Side-chain edits at the interface of a nanobody with a CarD family regulator

The starting design is a nanobody (VHH) modelled against a CarD family transcriptional regulator from Anaerovibrio. Its three CDR loops sit on a largely acidic surface formed by helices and an adjoining loop. All structures and outcomes described here are predictions from a model, and none has been checked by experiment.

Target sequence: MLQVGDQVVYPMHGAGEIAGIEECEIMGQVKQYFILQLPVGDIRIMIPTDNADGIGLRQISPPEMLDRVAEVLLDEPERPLGSWNKRFHSNLNRLKTGDILEVAAVIRNLILQDRRKRISGGEKRLLELARQIFVSELSFALKLPTEQAEGWMMEKLDSNHS

Starting nanobody: EVQLVESGGGVVQPGRSLRLSCAASGFRRLTFAMHWVRQAPGKGLEWIGNIWVNGRTNYNPSLKSLVTISRDDSTNTLYLQMNSLRAEDTAIYYCARRRYRRGRFYFAYWGKGTLVTVSS

Here is the predicted structure of the unmutated complex.
Amino acid sequence: MLQVGDQVVYPMHGAGEIAGIEECEIMGQVKQYFILQLPVGDIRIMIPTDNADGIGLRQISPPEMLDRVAEVLLDEPERPLGSWNKRFHSNLNRLKTGDILEVAAVIRNLILQDRRKRISGGEKRLLELARQIFVSELSFALKLPTEQAEGWMMEKLDSNHS
Amino acid sequence: EVQLVESGGGVVQPGRSLRLSCAASGFRRLTFAMHWVRQAPGKGLEWIGNIWVNGRTNYNPSLKSLVTISRDDSTNTLYLQMNSLRAEDTAIYYCARRRYRRGRFYFAYWGKGTLVTVSS
């Protein structure tokens, strides 16, 4: 059960903390909302407490998961799909899962593809979003500033791939 | 061409120790987690443990006190130290590497295995 002070991930938005729980009346209904504080963009988000699971809100990955994350980053990239539309939507759908291993795989694939042959502007924007989301979670999980968390990711990618 | 070759198996007496080796070729260095798995006669596969790139190890709880996994990055070699061997430790021992694809880990690379027989 999520509570104030918990560090959480909101799929497609990134990691943050539950800063509070507030009651709000919207359209005649009084409901409880989590108040999420996301460092990325310095944003506060209200999420109904009864719908947190439905939108995929979850706790920050435990330290043990980081070994699996590193394993994914170090592995060979998946072969890219042939059409731009299929690649883009496949990557977008994987990011929407909020699964840290899926996000890591998408980032690895796109970075390595871009190094071999320049990826499209749309793919670059998707990669930028994925990196933001991923590094925000890493920062919390490693207890490191964002810059150092990004360094951790790049170390894994560079140690086996260039 | 990824190749994993186990060695060090043989016939050993109960109570003895044995160290198995796994030589990895087709890689510049071991930059991935490596696993030991065994299969006793008439049984399914049993995961023994793994070692991560950073050197951290995990073990099957039932085997934790009996085994130690280590690696030597200079020779691309993985080791399995087994102590106080018993007849039930008779098995073919494999080293393996897994991959992650779309929500699943699966063992994609296996060695040929090395047979350990624990017998008087």

Residues are numbered sequentially along each chain, not by an antibody scheme. In CDR1, Thr31 hydrogen-bonds to target Asn160. In CDR2, Trp52 lies against target Asp67, Arg68 and Glu71, while Asn54 and Arg56 engage that same aspartate. CDR3 is rich in arginine: binder residues 97, 98, 99 and 101 form salt bridges within the patch of target Glu71, Asp75 and Glu76. Binder Tyr100 rests on target Val72, Leu101 and Glu102.

1. Changing Arg56 to Tyr in CDR2 gives a large predicted loss against the starting design. The arginine forms a salt bridge with target Asp67, and the variant cannot be placed reliably on the target. A neutral ring probably cannot replace that charge pairing.

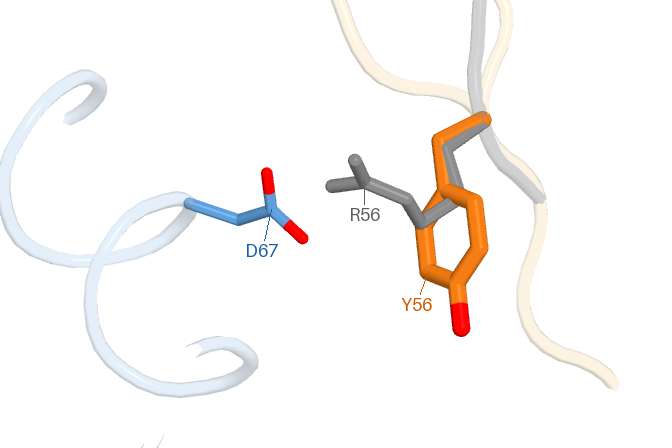
Arg56 to Tyr beside target Asp67, with the variant overlaid on the earlier pose and the old side chain in gray, the new in orange and target residues in blue. Here and below, any dashes link polar atoms that lie close in one sampled model; only those that persist from model to model count as bonds in the text.

2. With Arg101 to Tyr in CDR3, predicted affinity rises, and this becomes the best design so far. The arginine pairs with target Asp75 and bonds to the Glu76 backbone, but lies near target Arg108. Tyrosine keeps the packing against target Glu78, while binder Arg99 takes over the backbone bond. The gain may come from relieving charge repulsion at little cost.

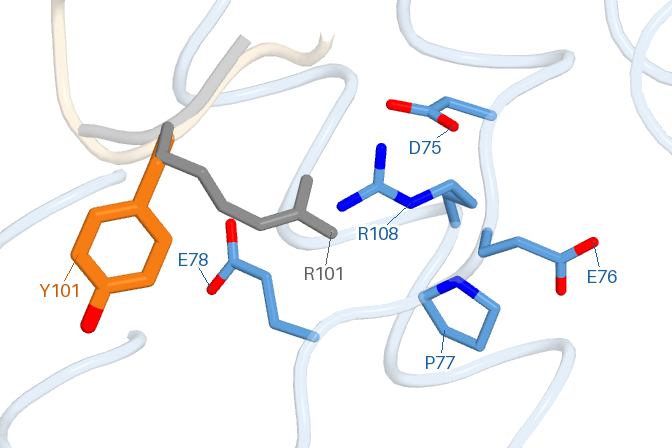
Arg101 to Tyr, with target Asp75, Glu76, Glu78 and Arg108.

3. A variant combining Arg29 to Ile, Arg98 to Gly and Arg102 to Gly scores far below the best design so far. No reliable pose emerges. The edits remove side chains that form a salt bridge to target Glu71 (Arg98) and contact target Ser90 and Arg94 (Arg102), whereas Arg29 only grazes the target. The glycines may also loosen CDR3, but no single edit can be blamed.

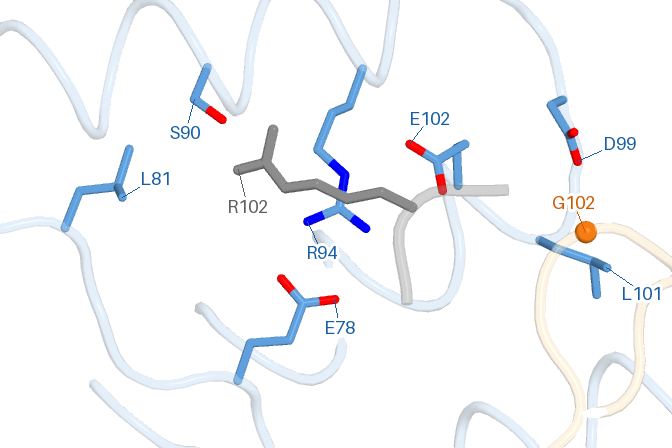
Arg102 to Gly, overlaid on the earlier pose, with target Glu78, Ser90 and Arg94.

4. Thr31 to Asn, Ala33 to Arg and Arg98 to Asp together make a much poorer predicted binder. Binder Asp98 faces target Glu71 with a like charge where there was a salt bridge, and binder Arg33 approaches target Arg68. Position 31 also loses its hydrogen bond to target Asn160. Mismatched charges are a plausible cause.

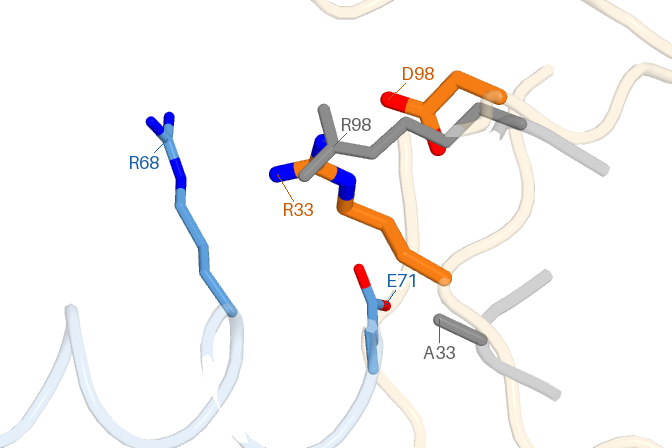
Ala33 to Arg and Arg98 to Asp, with target Arg68 and Glu71.

5. Thr31 to Ile, Arg102 to Tyr and Phe105 to Tyr bring a predicted gain, and all three are carried forward. Tyr102 gives up a hydrogen bond to target Ser90 but still lies against target Arg94, now without repulsion, and adds hydrogen bonds to target Glu78 and the Arg79 backbone. Ile31 touches target Asn160 without bonding to it, and Tyr105 retains only the contact with target Leu101. Binder Phe32 moves onto target Glu71, Leu74 and Asp75. Position 102 offers an appealing explanation, but this variant does not isolate it.

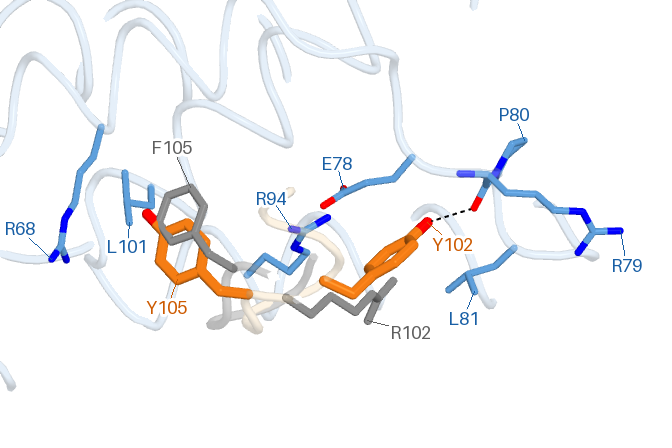
Arg102 to Tyr and Phe105 to Tyr, with target Glu78, Arg79, Arg94 and Leu101.

6. After Tyr102 to Thr and Gly103 to Ala, predicted affinity falls sharply. Threonine scarcely reaches target Glu78 and Arg94, and both it and binder Tyr101 lack the earlier bonds to the target Arg79 backbone. Ala103 preserves the backbone bond to target Glu102. Loss of the ring may be responsible, though the added methyl could also strain the loop.

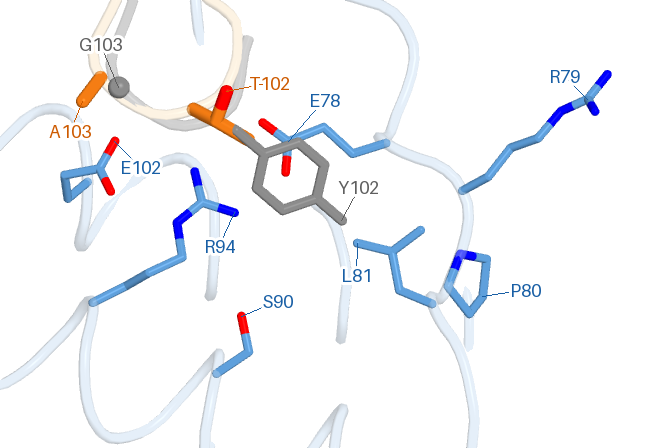
Tyr102 to Thr and Gly103 to Ala, with target Glu78, Arg79, Arg94 and Glu102.

7. The variant with Phe32 to Leu, Tyr101 to Arg and Tyr102 to Arg is less likely to bind, by the model. The restored arginines form salt bridges with target Asp75 and Glu78, but sit near target Arg108 and Arg94 and forfeit the bonds to the Arg79 backbone. Leu32 keeps only target Leu74 as a partner. Extra salt bridges apparently do not offset these costs.

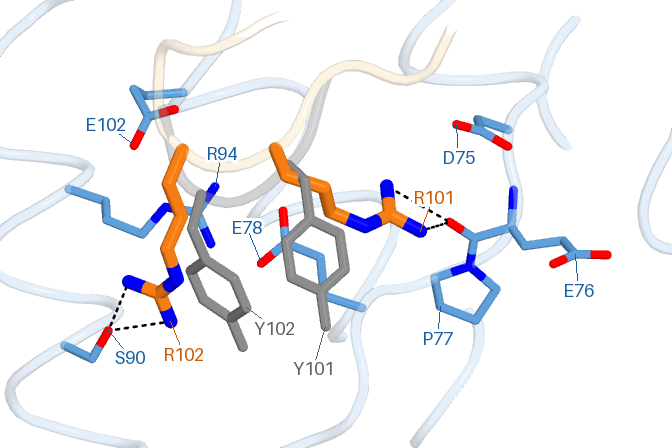
Tyr101 to Arg and Tyr102 to Arg, with target Asp75, Glu78, Ser90 and Arg94.

8. Arg97 to Tyr leaves predicted affinity about level and is not kept. The salt bridge to target Asp75 disappears, and the tyrosine finds no lasting contact. That bridge may be dispensable because binder Arg99 also pairs with the aspartate.

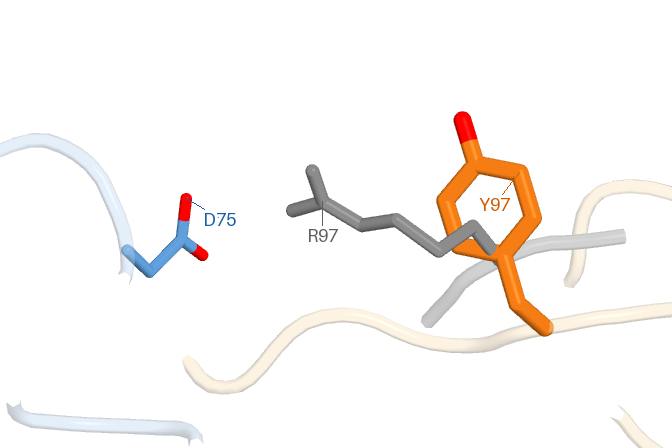
Arg97 to Tyr, with target Asp75.

9. Arg99 to Leu produces a large predicted loss. The arginine pairs with target Asp75 and hydrogen-bonds to the backbone of target Glu76 and Pro77. Leucine can do neither, which probably explains why the model finds no convincing placement for the variant.

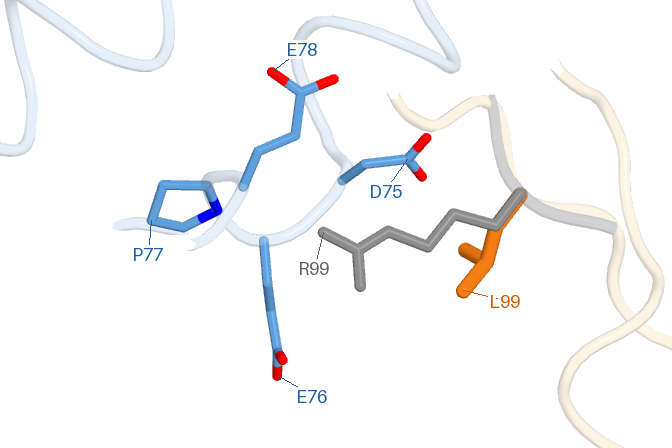
Arg99 to Leu, with target Asp75, Glu76, Pro77 and Glu78.

10. With Phe32 to Ile and Tyr102 to Leu, the variant scores far below the best design so far. Ile32 only brushes target Leu74 and Asn160. Leu102 holds on to target Glu78 but loses Arg94 and the Arg79 backbone. These aliphatic side chains seem to cover less of the surface than the rings, although their separate costs are unknown.

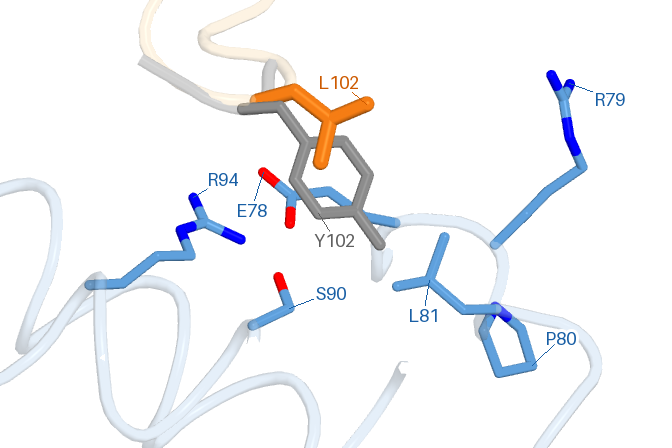
Tyr102 to Leu, with target Glu78, Arg79 and Arg94.

11. Phe32 to Glu makes predicted affinity fall steeply. Packing against target Glu71 and Leu74 is lost, and the new carboxylate sits beside target Asp75. Repulsion there probably outweighs a new hydrogen bond to target Asn160.

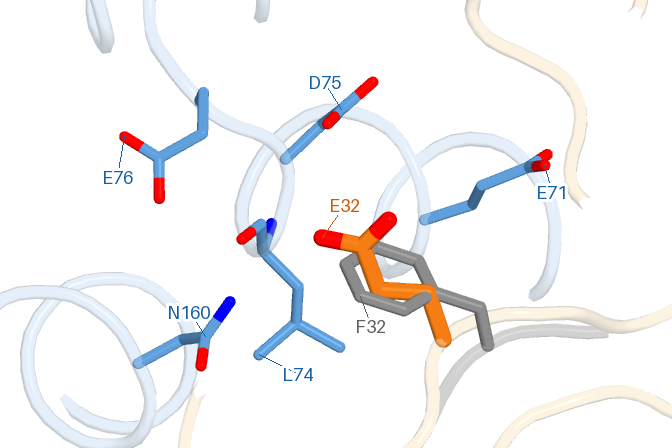
Phe32 to Glu, with target Glu71, Leu74, Asp75 and Asn160.

12. Combining Tyr101 to Arg, Tyr102 to Asp and Gly103 to Lys yields a far poorer predicted binder. Arg101 regains its bridge to target Asp75 along with its proximity to target Arg108, and Asp102 makes no stable contact. Lys103 lies against target Glu102 without the glycine's backbone hydrogen bond. Any of these changes could contribute.

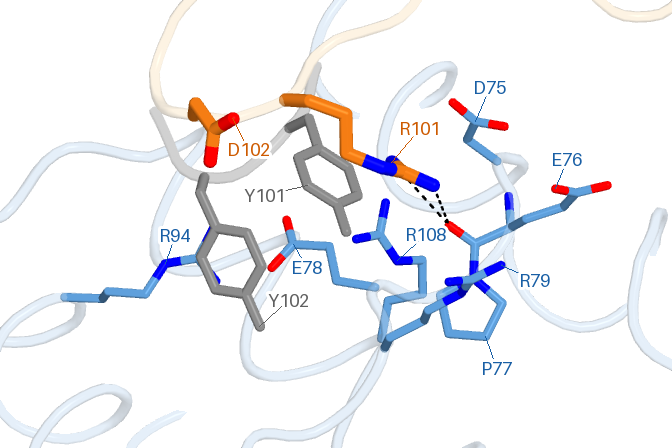
Tyr101 to Arg and Tyr102 to Asp, with target Asp75, Glu78, Arg94 and Arg108.

13. For Trp52 to His, the outcome is a predicted loss. Tryptophan spans target Asp67, Arg68 and Glu71, whereas histidine reaches only Asp67. This helical face appears to suit the broader ring.

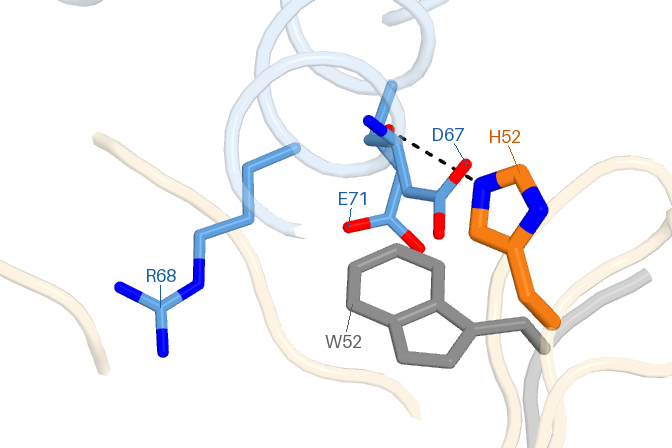
Trp52 to His, with target Asp67, Arg68 and Glu71.

14. Predicted affinity falls with Tyr102 to Glu. The binder backbone still bonds to target Glu78, but the packing against target Glu78 and Arg94 and the bond to the Arg79 backbone are gone. As a lone edit, this suggests that the tyrosine side chain contributes something an acid cannot, even with a target arginine nearby.

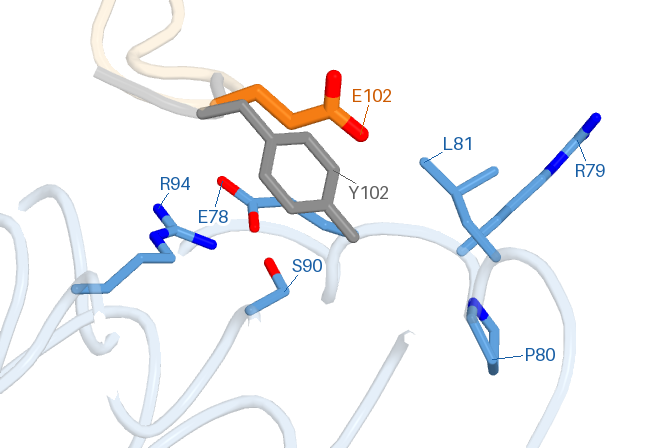
Tyr102 to Glu, with target Glu78, Arg79 and Arg94.

15. Gly103 to Asp makes the design much less likely to bind, by the model. The glycine backbone bonds to target Glu102, and the variant has no dependable pose. An acid so close to that glutamate would probably be repelled, and the loop may also need glycine's conformational freedom.

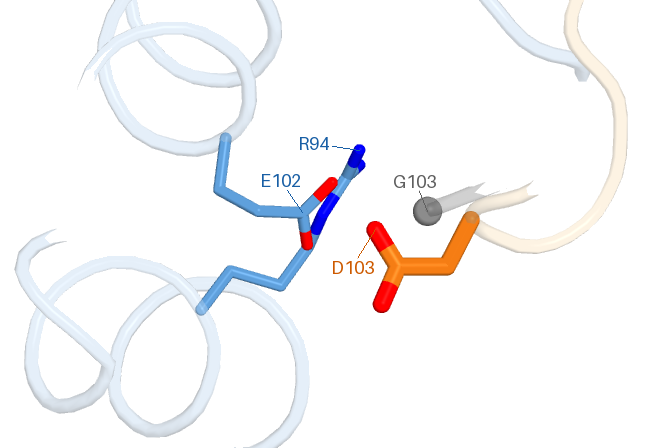
Gly103 to Asp, overlaid on the earlier pose, with target Arg94 and Glu102.

16. Tyr101 to Ile together with Tyr102 to Gly scores below the best design so far. Ile101 makes only glancing contact with target Glu78, and Gly102 keeps just its backbone bond to that residue. The loss probably reflects reduced packing and the missing bonds to the target Arg79 backbone.

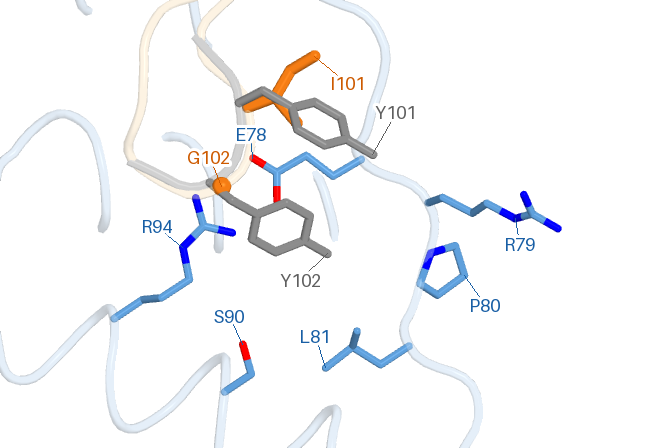
Tyr101 to Ile and Tyr102 to Gly, with target Glu78, Arg79 and Arg94.

17. Leu30 to Arg, Phe32 to Gln and Tyr101 to Ile leave predicted affinity essentially unchanged and are not carried forward. Arg30 and Ile101 only skim the target, and Gln32 contacts just target Leu74. Binder Ala33 and Val53 regain packing on target Glu71 and Leu74, respectively, which may compensate, but the contacts do not fully explain the tolerance. In this combination, neither ring is essential.

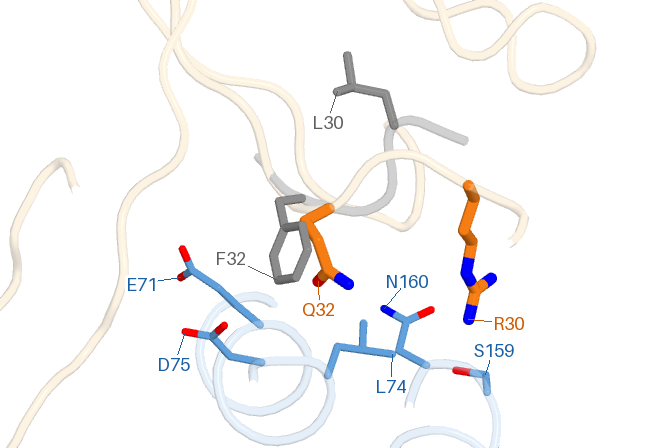
Leu30 to Arg and Phe32 to Gln, with target Glu71, Leu74, Asp75 and Ser159.

18. Ala33 to Gly and Met34 to Leu give a better predicted binder, and both are kept. Position 33 retains its backbone bond to target Glu71, and position 34 has no persistent target contact before or after. Nearby, binder Arg28 and Arg29 gain hydrogen bonds to the target's C-terminal end, at Asn160 and Ser162, while binder Ile31 and Arg99 lose some contact. An indirect adjustment of CDR1 is plausible, but cannot be assigned to either edit.

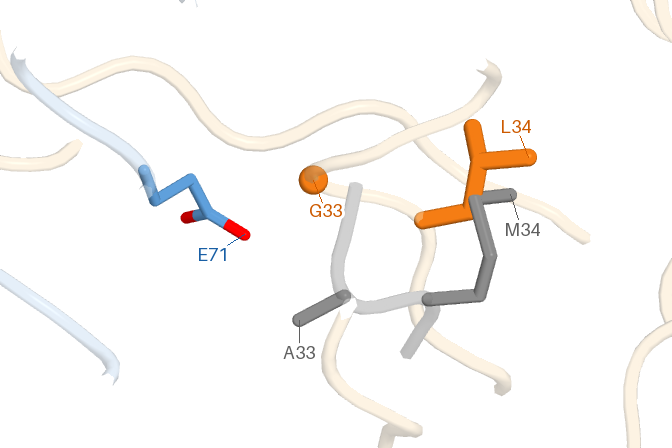
Ala33 to Gly and Met34 to Leu, with target Glu71.

Variant 18 is the best design overall, with predicted affinity far above that of the start and a confidently modelled interface. It carries Thr31 to Ile, Ala33 to Gly, Met34 to Leu, Arg101 to Tyr, Arg102 to Tyr and Phe105 to Tyr.

Final nanobody: EVQLVESGGGVVQPGRSLRLSCAASGFRRLIFGLHWVRQAPGKGLEWIGNIWVNGRTNYNPSLKSLVTISRDDSTNTLYLQMNSLRAEDTAIYYCARRRYYYGRYYFAYWGKGTLVTVSS

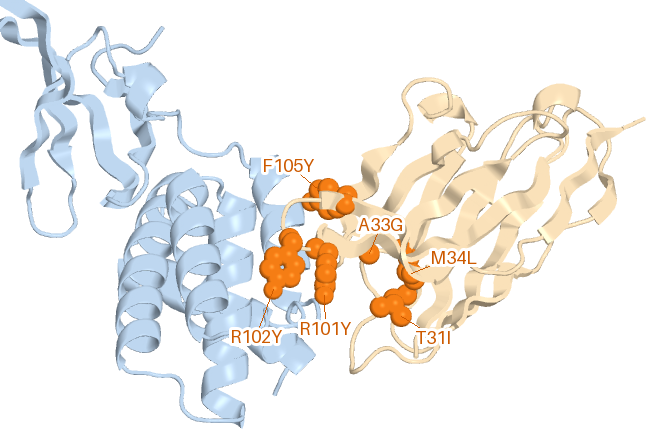
The final complex, with the target in pale blue, the binder in pale orange and side chains that differ from the start as orange spheres.

Against this target, the predictions favor selectively placed positive charge. Binder Arg56 and Arg99, facing target Asp67 and Asp75, are the clearest cases. Binder Arg98 may matter too, though it is changed only alongside other residues, while Arg97 appears replaceable. At binder positions 101 and 102, where target Arg108 and Arg94 border the acidic surface, tyrosine is favored over arginine, probably because it packs and hydrogen-bonds without adding charge.

The predictions also favor a broad ring at binder position 52 and glycine at 103. Phenylalanine suits position 32, although glutamine is tolerated in one combination, and Gly33 and Leu34 are favored as a pair. Binder Tyr100 has the same contacts in the starting and final designs but is never varied. The changes to avoid are acidic side chains at binder positions 32, 102, 103 and probably 98, removal of the arginines at 56 and 99, and smaller side chains at 52 and 102.